# Side-chain replacements in a nanobody modelled against an acyl carrier protein

The target is an acyl carrier protein from Actinomycetes, or possibly one domain of it: MEREEVVTALEKALTEVLDQPVHDLKGDTRLFEDLHLDSTTALETLMALEDTIGLEVDPEELDADDFETVDKFTDFVLKAKA

The starting binder is a nanobody (VHH) of 117 residues: EVQLVESGGGLVQPGGSLRLSCVGSGRISRYNAMGWYRQAPGQEPEFLARIYTVGKIRYADSVKGRFTISRDLAKSTVYLQMDYLKPEDTAVYYCNAGLFLTKESAWGQGTQVTVSS

Co-folded model of the target and the binder:
Amino acid sequence: MEREEVVTALEKALTEVLDQPVHDLKGDTRLFEDLHLDSTTALETLMALEDTIGLEVDPEELDADDFETVDKFTDFVLKAKA
Amino acid sequence: EVQLVESGGGLVQPGGSLRLSCVGSGRISRYNAMGWYRQAPGQEPEFLARIYTVGKIRYADSVKGRFTISRDLAKSTVYLQMDYLKPEDTAVYYCNAGLFLTKESAWGQGTQVTVSS
């Protein structure tokens, strides 16, 4: 799976979870600070990705660093899908 | 502030079943996960199961297939159905409420489960 495909899936999930358009994410975009996620919307975003790209992740294997930026989250997703 | 109260513990024979309940009160809605741990004398606490408000469930490998976590959102209650109980399941069982990606959590006082013939 390519990085651009992960970012596109993330934009779609965030659009759904935040109920507003999310597009043109940059790798250094901060998920909590810039997009204003919280613990619950982060959890919802993960579940939306499970539905769209078949991401199967134990929430216990994630930490706050994995959700720091789009790049960090993309790295985690690519590793989990490998 | 939140309070968690476990109930349903007791003495049961090997192979038997038991259902634990955990009732949350107070500011329970601030948390997005509830779950169960257990601790036997002289051992570290062991994670058993967790259910998130979005419906996702996780089990420890040691209890998968024997224990089932469920919830009643209207009653702010989470349950642990324990089947095919073994003597090694003997422990104090604790309810836990938590918040995904944080260290914030709350604990109940525990309920004793004893599996013995």

Numbering is sequential along each chain and follows no antibody scheme. All structures are computed, and every statement about binding rests on a prediction, not a measurement.

The target site combines hydrophobic helical residues, including Phe32, Ala42, Leu43, Met47 and Phe67, with an acidic loop running from Val57 to Asp63. The binder's CDR1 loop meets target Ser39 and Thr40, CDR2 pairs with nearby acidic side chains, and CDR3 lies against the hydrophobic surface. Replacements are always in the binder, and each mutant is built on the running best.

## Thr53Val and Phe100Tyr

Thr53 has no persistent contact, while Phe100 lies against target Ala42, Leu43, Pro59 and Phe67 and hydrogen-bonds to Ser39 through its backbone. The predicted consequence of the replacements is strengthened binding, and both are carried forward.

Tyr100 exchanges target Ala42 for Leu46 and adds a hydrogen bond to the Pro59 backbone, while Val53 grazes target Thr40. The hydroxyl may help anchor the ring, although neither replacement is tested alone.

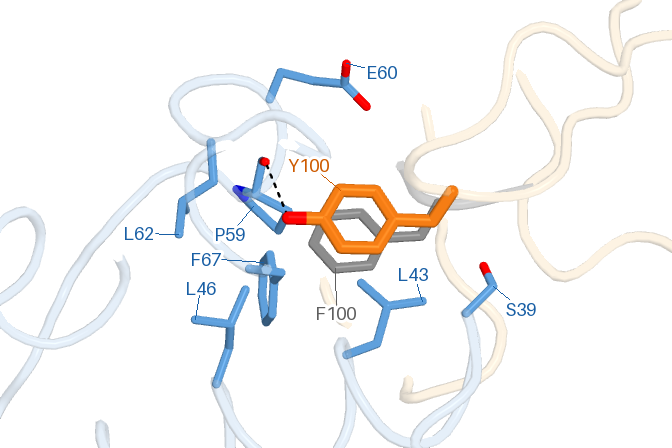
Phe100Tyr, with the old side chain gray, the new one orange, and target residues including Leu43, Leu46 and Pro59 blue. In every panel, a dashed line is a polar contact in that particular model; a bond that most other predictions lack is treated as absent in the text.

## Asn32Arg, Leu99Tyr, Tyr100Asn and Leu101Phe

Asn32 hydrogen-bonds to target Ser39 and Thr40, Leu99 touches target Ser39, Tyr100 occupies the hydrophobic patch, and Leu101 meets target Phe32, Asp63 and Phe67. Relative to the running best, this set is predicted to be strongly detrimental to binding.

No reliable bound arrangement emerges. Losing the ring at position 100 is one plausible cause among several.

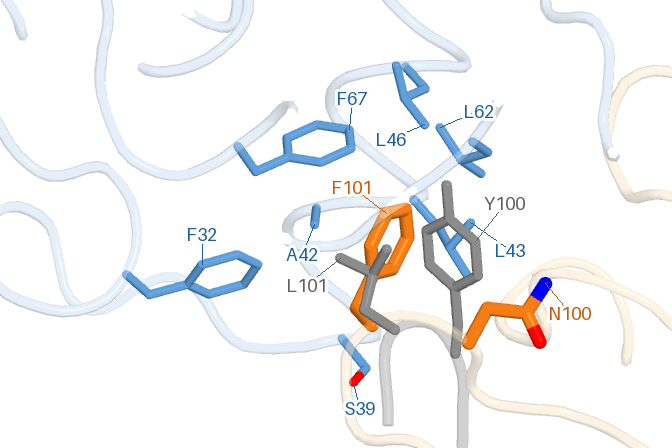
Leu101Phe and Tyr100Asn beside target Phe32, Leu43 and Phe67.

## Leu99Tyr and Tyr100Arg

Leu99 rests on target Ser39, and Tyr100 on target Leu43, Leu46, Pro59 and Phe67. This form of the binder is expected to grip the target far less tightly.

Its placement is uncertain. Arginine would bring a charge into largely nonpolar surroundings, though the bulkier Tyr99 could also contribute.

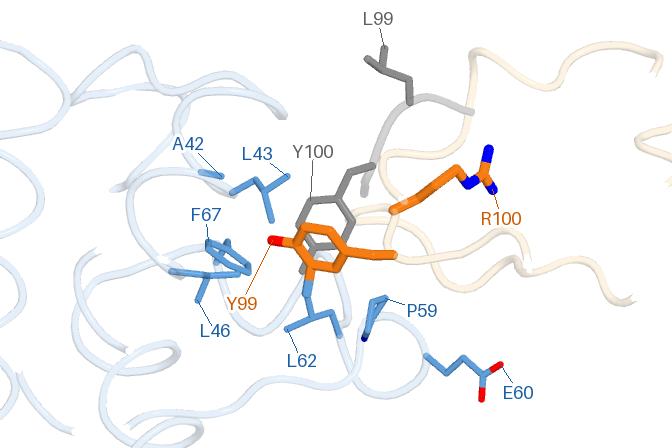
Tyr100Arg and Leu99Tyr with target Leu43, Leu46 and Pro59.

## Lys56Asn, Arg58Tyr, Tyr100Leu and Leu101Tyr

Lys56 and Arg58 form salt bridges with target Glu50 and Asp58, respectively, while Tyr100 and Leu101 share target Phe67. The binder with these replacements is a much weaker predicted hit than the running best.

Both bridges disappear, and Leu100 does not reach target Leu46 or Phe67. Tyr101 takes over the hydrogen bond to the target's Pro59 backbone, apparently too little to offset the lost charge pairing and packing.

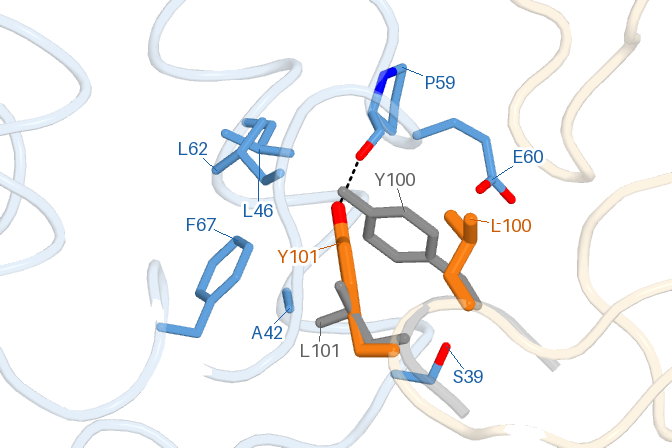
Leu101Tyr and Tyr100Leu near target Pro59, Leu62 and Phe67.

## Tyr52His and Leu101Phe

Tyr52 contacts target Leu43 and Pro59 and hydrogen-bonds to Glu60; Leu101 touches target Phe32, Asp63 and Phe67. The computed consequence is greatly weakened binding.

There is no dependable complex to explain this. Histidine may offer too little nonpolar surface, or the rigid phenylalanine may fit poorly.

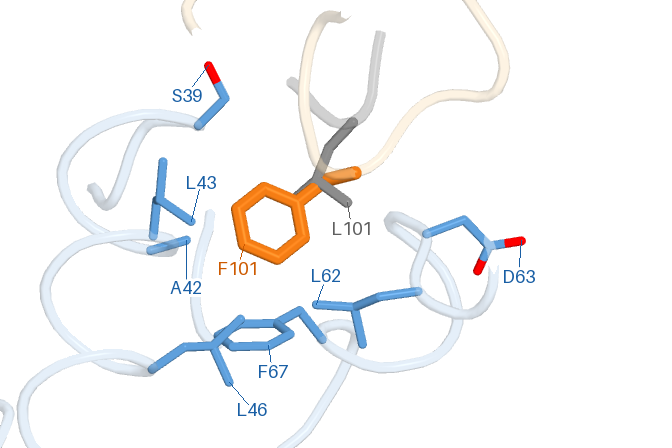
Leu101Phe with target Leu62, Asp63 and Phe67.

## Tyr52Trp, Val54Ile, Leu99Asp and Leu101Val

Tyr52 and Val54 share target Leu43, with Val54 also reaching target Glu44 and Met47. Leu99 touches target Ser39, and Leu101 target Phe32 and Phe67. The combination is predicted to be highly detrimental relative to the running best.

Its contacts cannot be assigned. Aspartate may be unwelcome near an acidic target, and valine may be too short at position 101.

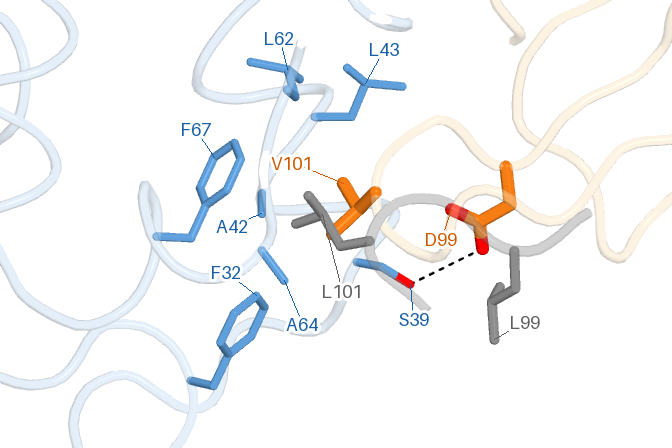
Leu101Val and Leu99Asp beside target Phe32, Ser39 and Phe67.

## Tyr100Phe and Thr102Ser

Tyr100 hydrogen-bonds to the target's Pro59 backbone, whereas Thr102 makes no lasting contact. This form is modelled to grip less tightly, so the first mutant remains the running best.

Phe100 keeps the hydrophobic packing but lacks that bond, and binder Tyr52 loses its bond to target Glu60. These losses may explain the decline, although an indirect effect of Ser102 is possible.

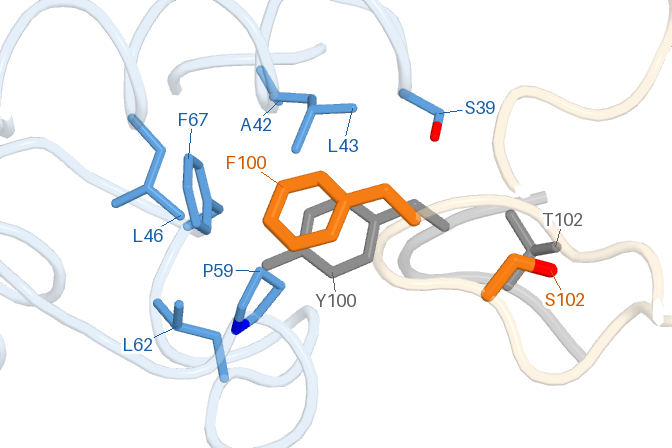
Tyr100Phe and Thr102Ser with target Ala42, Leu46 and Pro59.

## Tyr52Trp and Arg58Ser

Tyr52 hydrogen-bonds to target Glu60, and Arg58 pairs with target Asp58. The binder with both replacements is a stronger predicted hit and becomes the running best.

Trp52 lies across target Leu43, Pro59 and Glu60. Ser58 hydrogen-bonds to target Asp58 and touches Glu60, while binder Tyr100 gains target Ala42. A broad ring with a small polar neighbour may suit this loop well enough to offset the lost salt bridge. The earlier decline with Trp52 therefore probably reflects its different companions.

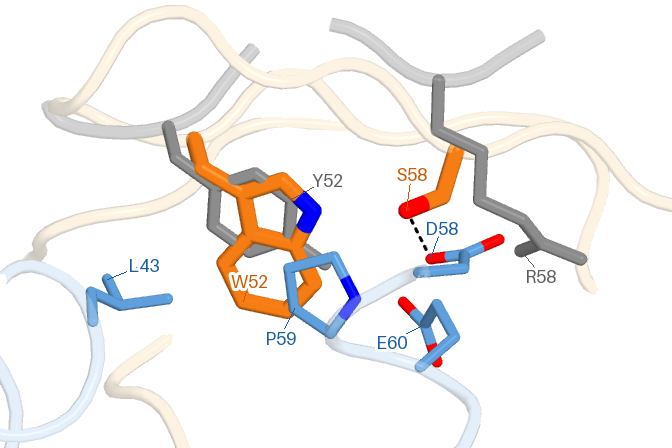
Tyr52Trp and Arg58Ser with target Leu43, Asp58, Pro59 and Glu60.

## Ser58Ala, Tyr59Val, Tyr100Phe and Leu101Trp

Ser58 and Tyr100 hydrogen-bond to the target loop, Leu101 meets target Phe32 and Phe67, and binder Tyr59 has no stable contact. The predicted consequence is sharply weakened binding.

The mutant finds no well-defined position. It lacks both hydrogen-bonding hydroxyls, and tryptophan may be too large at position 101.

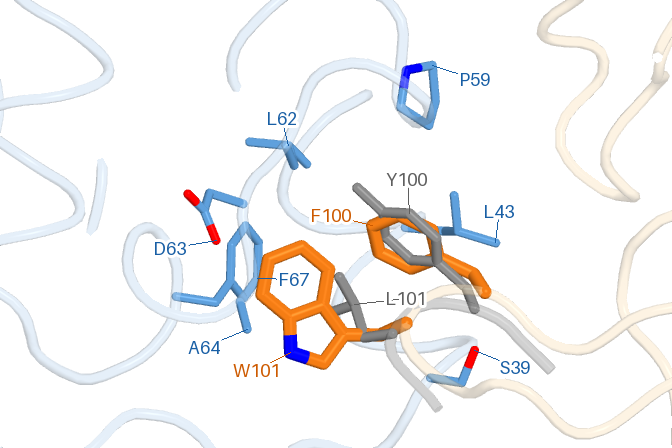
Tyr100Phe and Leu101Trp near target Pro59, Leu62 and Phe67.

## Ile28Val, Ala33Ser, Leu99Ile and Tyr100Phe

Ile28 and Ala33 make no regular contact, Leu99 touches target Ser39, and Tyr100 fills the hydrophobic patch. This set is predicted to benefit binding, and all four replacements enter the running best.

Phe100 gives up the hydrogen bond to target Pro59 but adds Leu62, and binder Leu101 gains target Leu62 and Ala64. Ile99 only brushes target Ser39, while Val28 and Ser33 remain without steady partners. Since Tyr100Phe also occurs in losing mutants, its value seems to depend on context; here the accompanying replacements may let CDR3 settle more closely.

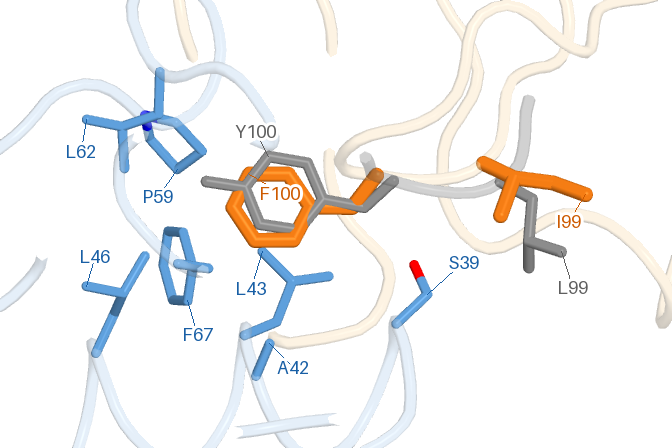
Tyr100Phe and Leu99Ile with target Ser39, Leu62 and Phe67.

## Asn32Thr, Arg50Lys, Trp52Met and Ser58Asp

Asn32 bonds to target Ser39 and Thr40, Arg50 forms a salt bridge with target Glu60, Trp52 covers target Pro59, and Ser58 bonds to target Asp58. This form is expected to grip far less tightly.

No trustworthy binding mode results. An aspartate facing target Asp58 could be repelled, but the other replacements also alter established contacts.

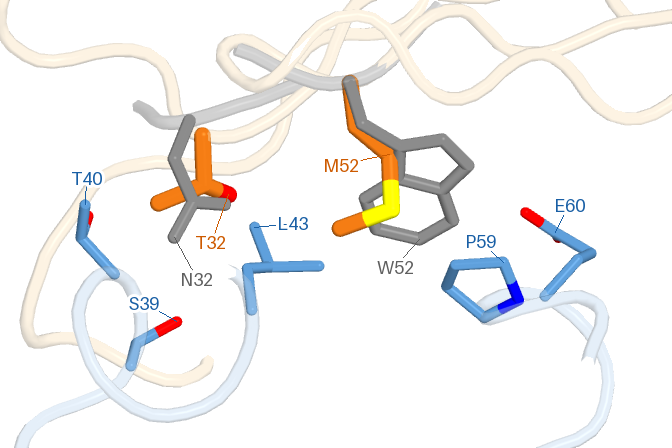
Trp52Met and Asn32Thr, superimposed on the earlier design's pose, with target Ser39, Thr40 and Pro59.

## Asn32Leu and Ser58Tyr

Asn32 hydrogen-bonds to target Ser39 and Thr40, and Ser58 to target Asp58. The resulting binder is a far weaker predicted hit than the running best.

Its orientation is unresolved. Leucine approximates asparagine in size but cannot form side-chain hydrogen bonds, which may matter alongside the added bulk at position 58.

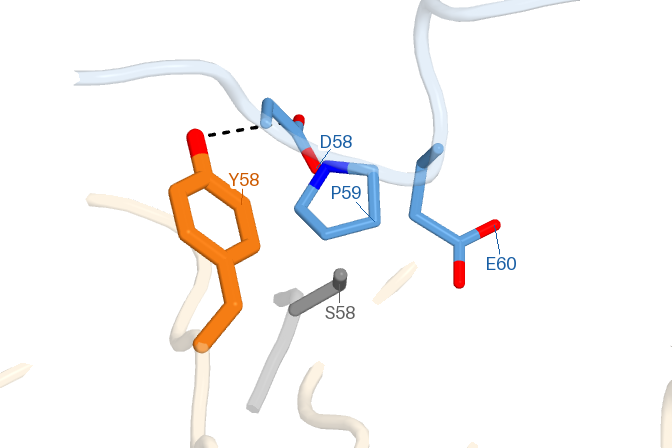
Ser58Tyr beside target Asp58, Pro59 and Glu60.

## Val53Ile and Phe100His

Val53 lightly touches target Thr40 and Leu43, while Phe100 sits amid the hydrophobic patch. The modelled consequence is severely weakened binding.

The interface cannot be reliably described. Histidine is aromatic but smaller and more polar, so a ring alone may not suffice, although Ile53 could share responsibility.

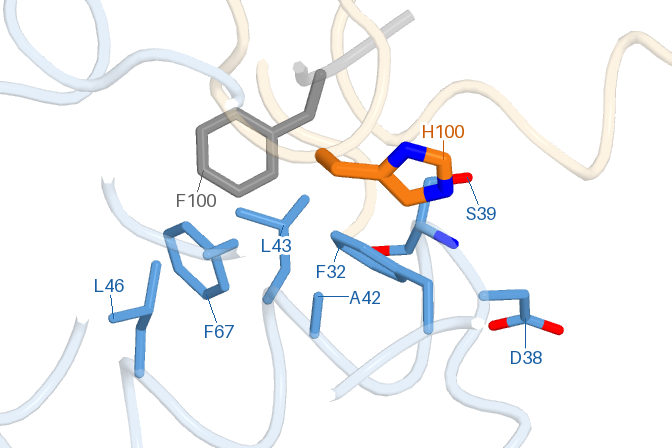
Phe100His with target Ala42, Leu43, Leu46 and Phe67.

## Asn32Ile, Val54Phe, Ser58Asp and Phe100Val

Asn32, Val54 and Phe100 all contact target Leu43, and Ser58 bonds to target Asp58. Relative to the running best, these replacements are predicted to be very detrimental.

No convincing complex forms in the model. Lost hydrogen bonds, crowding, charge repulsion and an underfilled patch are all possible causes.

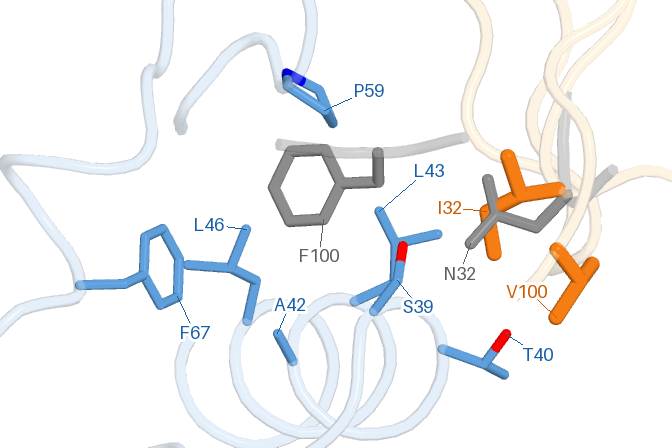
Phe100Val and Asn32Ile, overlaid on the earlier design's pose, with target Ser39, Thr40 and Leu43.

## Arg50Asn and Ser58Tyr

Arg50 pairs with target Glu60, and Ser58 bonds to target Asp58. This form is computed to grip much less tightly.

Asn50 scarcely reaches target Glu60. Tyr58 lies along target Val57, Asp58 and Pro59 and bonds to the Val57 backbone, but binder Val54, Lys56 and Phe100 lose target Glu44, Pro59 and Leu46, respectively. The missing salt bridge and a shifted fit probably outweigh the local gain.

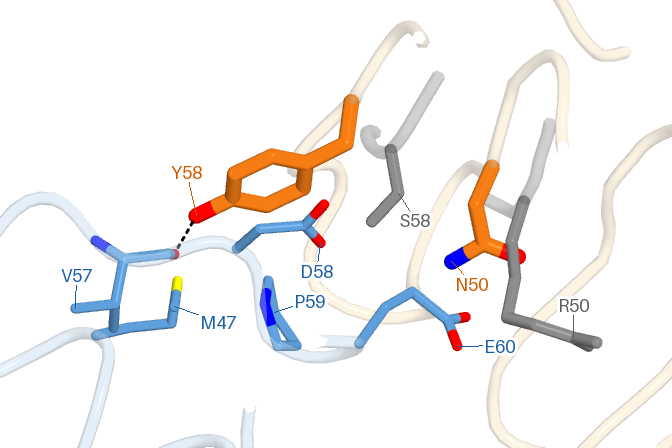
Ser58Tyr and Arg50Asn with target Val57, Asp58 and Glu60.

## Asn32Leu, Ser58Gly, Phe100Tyr and Leu101Asn

Asn32 and Ser58 bond to target Ser39 and Asp58, respectively, while Phe100 and Leu101 share target Leu62 and Phe67. This binder is a much weaker predicted hit, and the running best stands.

Its bound geometry is uncertain. Because tyrosine is accommodated at position 100 in earlier designs, the other replacements are likelier causes.

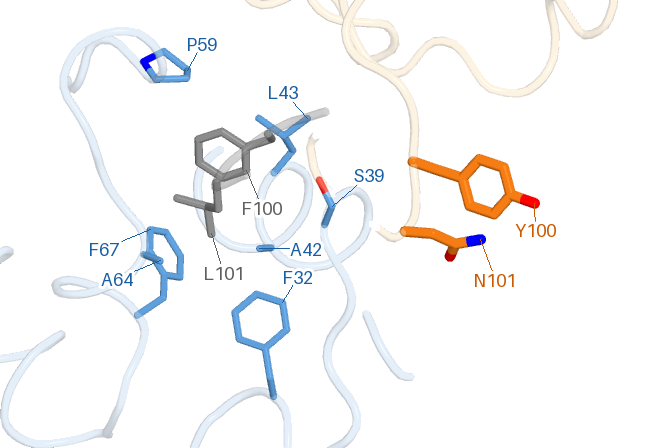
Phe100Tyr and Leu101Asn, placed on the earlier design's pose, with target Phe32, Pro59 and Phe67.

## The resulting design and what the predictions favor

The best design carries Ile28Val, Ala33Ser, Tyr52Trp, Thr53Val, Arg58Ser and Leu99Ile. Its interface is confidently modelled, and its predicted binding is far better than the starting binder's.

Its sequence is: EVQLVESGGGLVQPGGSLRLSCVGSGRVSRYNSMGWYRQAPGQEPEFLARIWVVGKISYADSVKGRFTISRDLAKSTVYLQMDYLKPEDTAVYYCNAGIFLTKESAWGQGTQVTVSS

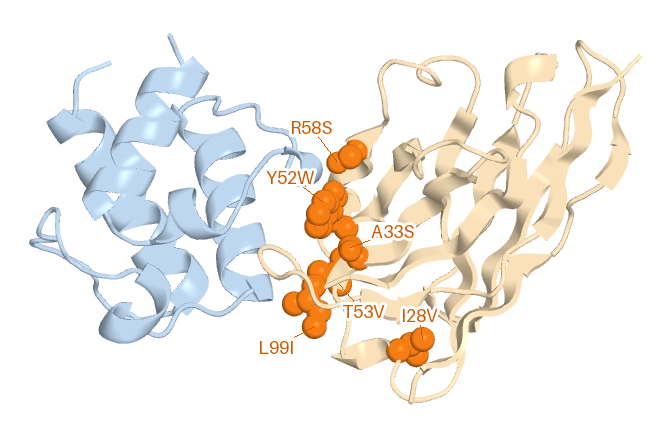
The whole final complex, with the target pale blue, the binder pale orange, and side chains that differ from the start as orange spheres.

The predictions favor a hydrophobic centre in CDR3. Binder position 100 suits phenylalanine or tyrosine, depending on context, with its ring against target Leu43, Leu46, Pro59 and Phe67 and its backbone bonded to Ser39. Position 101 suits leucine, facing target Phe32 and Phe67. In CDR2, Trp52 and Val54 extend the packing around target Leu43.

Around this centre, they favor polar partners: binder Asn32 for target Ser39 and Thr40, binder Arg50 and Lys56 for target Glu60 and Glu50, and, alongside Trp52, a small Ser58 for target Asp58.

They disfavor aliphatic, charged or smaller polar residues at position 100, departures from Asn32 or Leu101, loss of Arg50, and tyrosine or aspartate at position 58. Every mutant combines replacements, so these preferences are inferred from patterns across designs.